User: A tryptophan sits in the binding site of this target, a four helix bundle protein from a Gemmatimonadota bacterium.

Target: MLLTQSMNGTLVSMDSYRSLEAWKQAHAAVILAHKVTEGLKQSKYWAIFDQLRRAVISIEANIVEGYALQSQAQCLKHLWIAFGSAAESECLVRAVAELGYLDPSVTAELEVLLGGALRTLRGLLRNPPRNPHAPRTTHHARLVHAPRTTHV

Starting minibinder: MSDEDALAILARKILKPFRRVFREAKETGGDEDDLVDAFSYRYDPETVKKIIAALENTDDPDEVIKLLQ

Backbone model:
């Protein structure tokens, strides 16, 4: 039984970025890219895998960082970084696929995840969140009851 | 194939992301600082500005790639 919590612009409630499709797709891309490139021994091509891993991490890290900040302007700055990193990641996956360095089914899955992240990030850039992490202006005053039924 | 040739091939693949981000910034009212931010995980601001200027003057990817080298 969960207790407590309530809350509103504080850290007690679920983080809003975890419900974002862009974060879910970026997180999945991070996990998949690291899993499938781990243990490969062809040293002359490790630079492209290293760049891919850095680029996908940058997507997720900047979504999380943007949503941890209290200002829309700082959130948008990080969302731009996430968008550029997603575009680079997609390009690197296509290069890896053309070089034949990973199973085609794996690169196709990475492309689906990254395409979705790009599309979702574009939507956020076009309609930015006005209060990505509202401190406690609206929600909190509402209730003292059933705390679990109000999380999204 | 040398490391320089591999980097040139990779740089060609990166050119599409610059054009995509540039188009999105224009459509959302973003500016040059937004473009610099979008590529700041890898490129310094001077490099991004050079690439933007080159893309305004040519569609030839080989000319843009020379700026990255």
């Amino acid at each position: 039984m969960l207790l407590t919590q309530s809350m509103n612009g504080t850290l007690v409630s679920m983080d809003s970025y975890r419900s974002l499709e862009a974060w879910k797709q970026a997180h999945a891309a991070v996990i998949l890219a690291h899993k499938v490139t781990e243990g490969l021994k062809q040293s002359k091509y490790w630079a492209i895998f290293d760049q891919l891993r850095r680029a996908v991490i940058s997507i997720e890290a900047n979504i999380v960082e943007g949503y941890a900040l209290q200002s829309q302007a700082q959130c948008l700055k990080h969302l731009w970084i996430a968008f550029g990193s997603a575009a680079e990641s997609e390009c690197l996956v296509r290069a890896v696929a053309e070089l034949g360095y990973l199973d085609p089914s794996v690169t196709a899955e990475l492309e689906v995840l990254l395409g979705g992240a790009l599309r979702t990030l574009r939507g956020l850039l076009r309609n930015p969140p006005r209060n990505p992490h509202a401190p406690r202006t609206t929600h909190h005053a509402r209730l003292v009851h059933a705390p679990r039924t109000t999380h999204v | 194939m040398s490391d320089e040739d591999a980097l040139a091939i990779l740089a060609r693949k990166i050119l599409k992301p610059f054009r995509r981000v540039f188009r999105e910034a224009k459509e959302t009212g973003g500016d040059e600082d937004d473009l610099v931010d979008a590529f700041s995980y890898r490129y310094d601001p001077e490099t991004v500005k050079k690439i933007i200027a080159a893309l305004e003057n040519t569609d030839d990817p080989d000319e843009v790639i020379k700026l990255l080298q």

How does the binder meet that tryptophan?

Advisor: Target W80 touches V21 and E24 on binder helix 1, and D34 and A38 on helix 2. Every structure and binding effect here is a computed prediction, not a measurement. Each mutant makes its swaps in the incumbent, the best binder so far.

User: I14, on helix 1, grazes target C91. Is the I14A mutant predicted to bind more strongly than the start, or more weakly?

Advisor: More strongly, so it becomes the incumbent. Alanine still grazes C91, but the binder shifts, bringing I9 against target E98 and R20 against target F83. Less bulk may let the helix settle better.

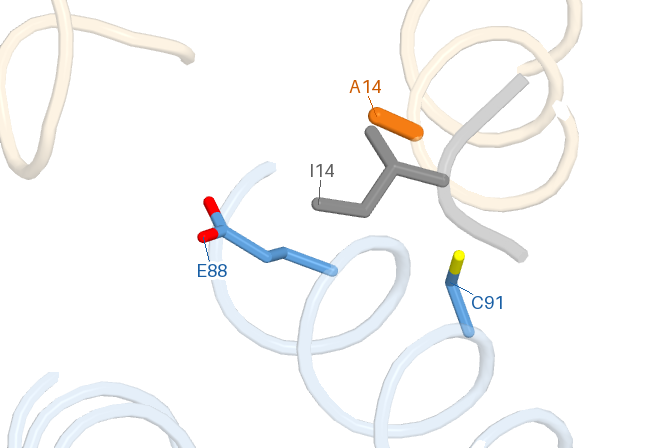
I14A near target E88 and C91, with the old side chain gray, the new one orange and target residues blue. Each close-up shows one of several predicted models, with close polar atoms joined by dashes; the discussion ignores those that don't recur across predictions.

User: R12 has no steady partner, while D37 and A38 rest on target K77 and W80. Tell me if R12K, D37M and A38V together compromise binding.

Advisor: Yes, severely, in the prediction, and the incumbent stays. No reliable bound structure emerges. Valine may crowd W80, or losing the acid near K77 may hurt, but the swaps aren't separated.

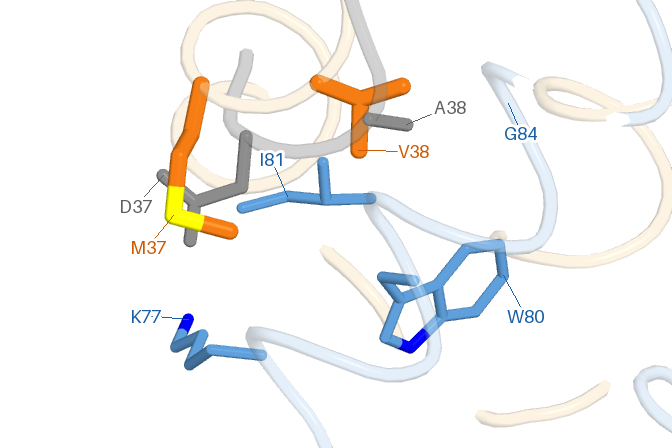
A38V and D37M with target K77, W80, I81 and G84.

User: A25 lies against target W80, and loop residue S40 brushes target I81. How does A25Q with S40I fare?

Advisor: Far worse, as modelled, so both are dropped. The binder has no convincing placement. Both side chains grow, and either might need more room than there is.

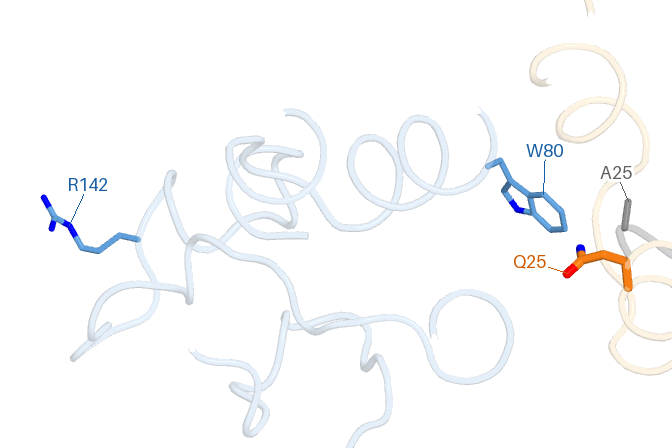
A25Q with target W80 and R142.

User: A14 grazes target C91, and V21 sits on target W80 and F83. Is A14I with V21L a stronger binder or a weaker one?

Advisor: A much weaker one by prediction, and it is discarded. Its position on the target is uncertain. Since the starting design docks with I14, suspicion falls on leucine fitting poorly against the aromatic rings.

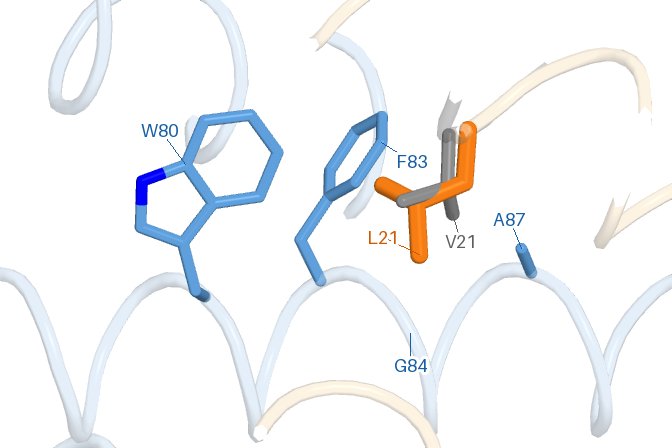
V21L with target W80, F83, G84 and A87.

User: K13 touches target C91, R94 and A95 and pairs with E98; P17 touches target A87, E88 and C91. Do K13M and P17A compromise binding?

Advisor: They don't; predicted binding strengthens, and both are kept. M13 lies on C91 and A95, A17 rests on A87, and binder D37 gains a salt bridge to target K77. Methionine plausibly suits this nonpolar patch, and replacing proline may steady the helix, though neither is tested alone.

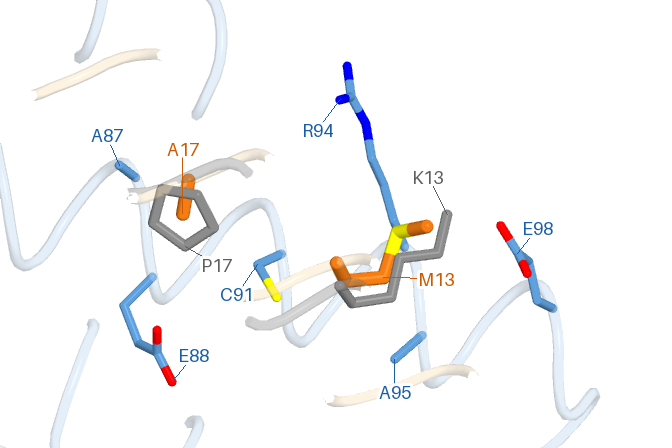
K13M and P17A with target A87, E88, C91, R94, A95 and E98.

User: R20 forms a salt bridge with target E90 and touches L118. How does R20F fare?

Advisor: Better, in the model, making it the incumbent. F20 leans on target F83 and A87, and binder M1 reaches target Y45 and I48. Covering nonpolar surface seems worth more than the exposed charge pair.

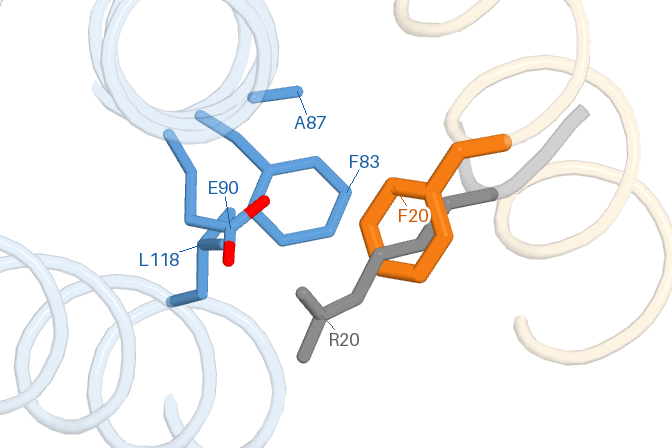
R20F with target F83, A87, E90 and L118.

User: A17 nestles against target A87 and E88. Which describes A17Y, stronger or weaker?

Advisor: Weaker, by prediction, so alanine stays. Tyrosine also reaches target C91, but the binder shifts, and its M1 and I9 leave target I48. The ring probably pushes the helix out of place.

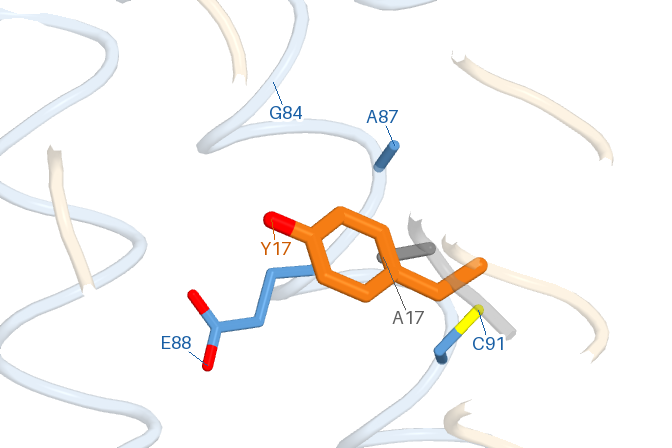
A17Y with target G84, A87, E88 and C91.

User: Again A17 is on target A87 and E88, with V21 on target F83. Tell me if A17W with V21M compromises binding.

Advisor: Yes, predicted binding falls sharply, and neither is kept. W17 adds target C91 and a hydrogen bond to the backbone of G84, while M21 spreads over W80, F83, G84 and A87. Yet the binder again slides off target I48, suggesting that bulk here gains local contact at the expense of overall fit.

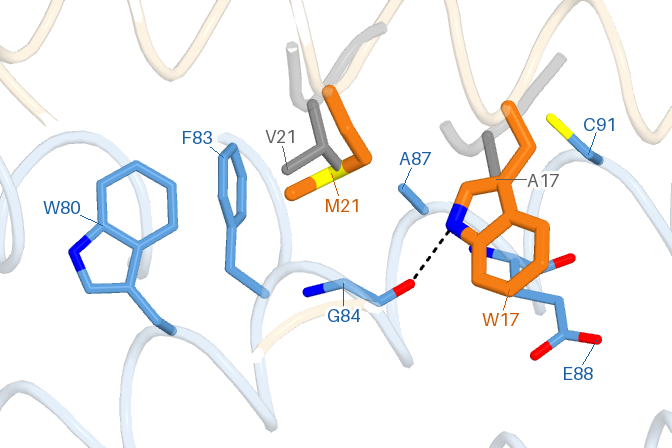
V21M and A17W with target W80, F83, G84, A87, E88 and C91.

User: F20 covers target F83 and A87, and T28 touches target R126. How does F20L with T28F compare?

Advisor: About equally, as computed, so the incumbent holds. L20 loses F83, while F28 spans target W80, R122, L125 and R126. A loss and a gain may be cancelling.

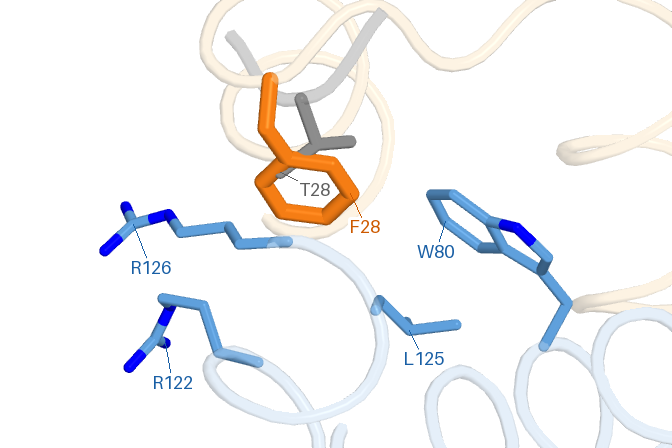
T28F with target W80, R122, L125 and R126.

User: E27 forms a salt bridge with target R126. Is E27D stronger or weaker?

Advisor: Neither; it is predicted to bind equivalently, and E27 stays. The shorter acid hardly reaches R126, so that bridge seems to contribute little.

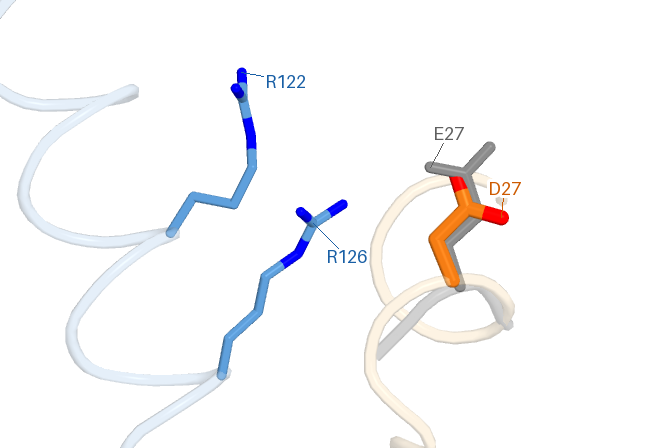
E27D with target R122 and R126.

User: A6 brushes target A47 and I48, and F22 has no steady partner. Do A6M and F22R compromise binding?

Advisor: No, they improve the prediction, and both carry forward. M6 settles onto target I48 as binder M1 and I9 lose their hold there, and R22 stays clear of the target. Methionine's nonpolar reach is the visible explanation, but R22 could help indirectly.

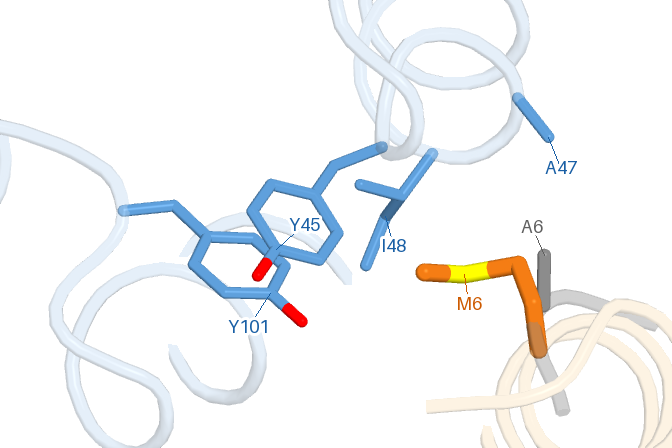
A6M with target Y45, A47, I48 and Y101.

User: L10 rests on target I48; E24 touches target F83 and pairs with R122. How does L10S with E24D fare?

Advisor: Far worse, in the model, and it is set aside. D24 keeps the same partners and salt bridge, whereas S10 loses I48. That points to the missing leucine, without proving it.

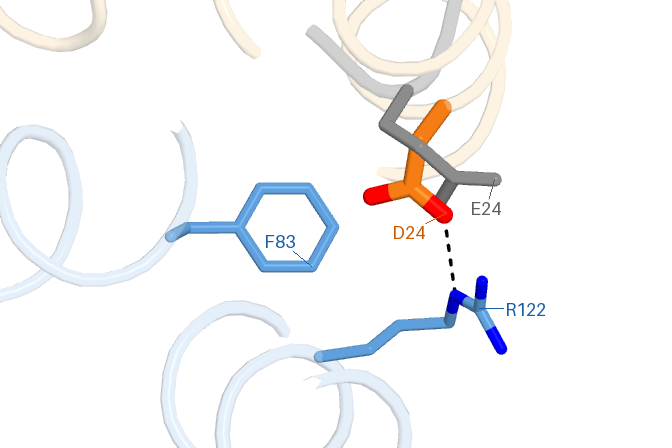
E24D with target F83 and R122.

User: On helix 2, D34 lies against target W80 and F39 skims target G84. Is D34M with F39L stronger or weaker?

Advisor: Much weaker, by prediction, so the incumbent remains. M34 still touches W80, L39 has no steady target contact, and binder Y41 moves from target A55 and S58 to I81. Either swap might disturb how helix 2 positions the following loop.

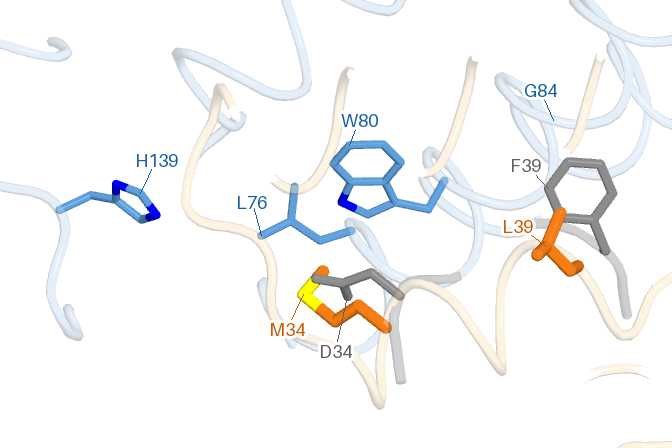
D34M and F39L with target L76, W80, G84 and H139.

User: I9 skims target I48, A95 and L99, E24 meets target F83 and R122, and T28 touches target R126. Tell me if I9L, E24Q and T28L compromise binding.

Advisor: They don't; modelled binding strengthens, giving a new incumbent. L9 remains peripheral, and Q24 keeps F83 while trading the R122 salt bridge for a hydrogen bond. L28 covers W80, R122 and R126. That wider packing may help, though the credit belongs to the set.

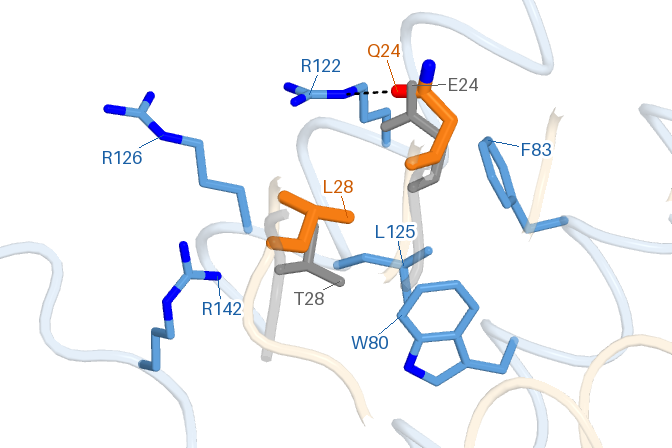
T28L and E24Q with target W80, F83, R122, L125, R126 and R142.

User: G29, in the loop after helix 1, has no steady target contact. How does G29I fare?

Advisor: Far worse, as predicted, so glycine stays. Isoleucine finds no steady partner either, so contacts don't explain it. The turn may need a backbone shape that glycine adopts easily and a branched residue resists.

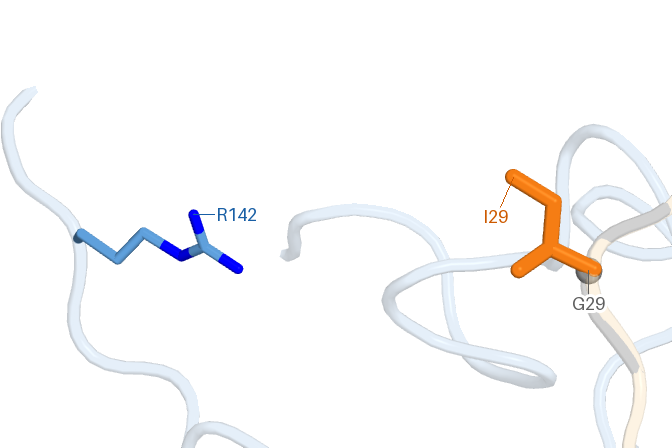
G29I with target R142.

User: K16 grazes target C91, and L67, on helix 4, is away from the interface. Is K16E with L67I stronger or weaker?

Advisor: Neither; computed binding is about the same, and they aren't adopted. E16 leans on C91 and I67 stays out of contact. Charge at position 16 appears to matter little.

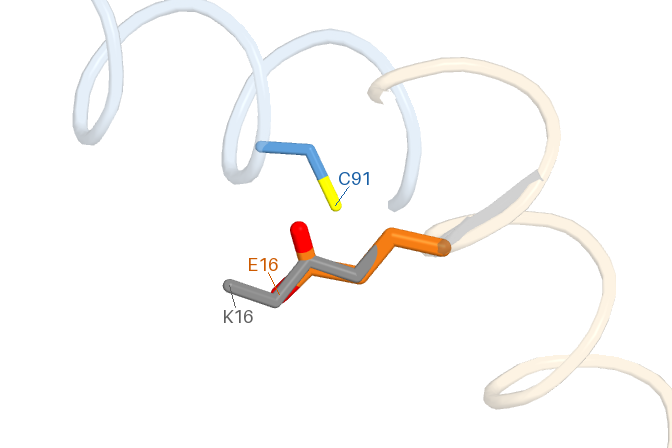
K16E with target C91.

User: R12 has no steady partner; Y41 touches target A55, S58 and S85 and hydrogen bonds to E88. Do R12K and Y41F compromise binding?

Advisor: No, predicted binding is intact, though no better, so the incumbent stays. F41 keeps A55 and S58 but loses S85 and the hydrogen bond, suggesting the ring matters more than the hydroxyl. K12 makes no steady contact, and its apparent harmlessness shifts suspicion for the earlier collapse toward D37M or A38V.

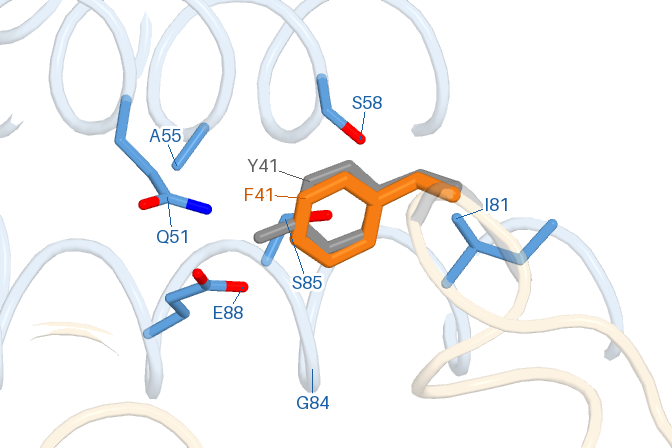
Y41F with target Q51, A55, S58, I81, G84, S85 and E88.

User: Which design comes out best overall?

Advisor: The one carrying A6M, I9L, K13M, I14A, P17A, R20F, F22R, E24Q and T28L. It is predicted to bind far better than the start, with a confidently modelled interface.

Final sequence: MSDEDMLALLARMALKAFRFVRRQAKELGGDEDDLVDAFSYRYDPETVKKIIAALENTDDPDEVIKLLQ

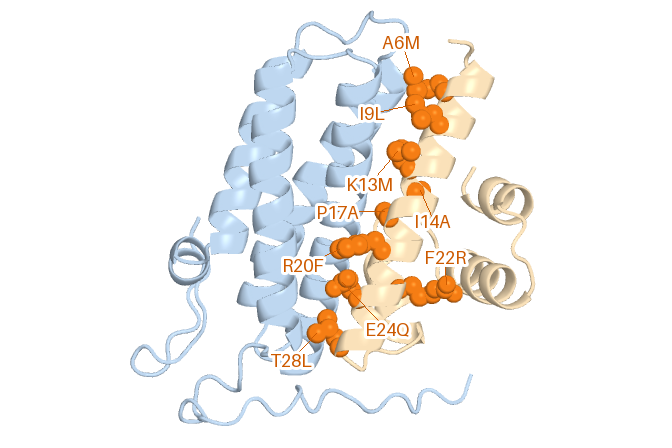
The final complex, target pale blue and binder pale orange, with side chains that differ from the start as orange spheres.

User: So what does this target want from a binder?

Advisor: The predictions favor a largely nonpolar stripe along binder helix 1: M6 and L10 on target A47 and I48, M13 on target C91, L92 and A95, F20 on target F83 and A87, and L28 against target W80 and the arginines R122 and R126. Between these, they favor compact residues: alanine at 14 and 17, and V21 and A25 against target W80.

Binder D34 and A38 also flank that tryptophan, an aromatic ring at 41 covers target A55 and S58, and binder R42 pairs with target E88, a contact no swap tests. The salt bridges from binder positions 13, 20, 24 and 27 look dispensable.

The predictions argue against large rings at 17 and against isoleucine in place of G29. With less certainty, because those swaps come in groups, they also discourage a small polar residue at 10, extra bulk at 21, 25 or 38, and changing D34 and F39 together.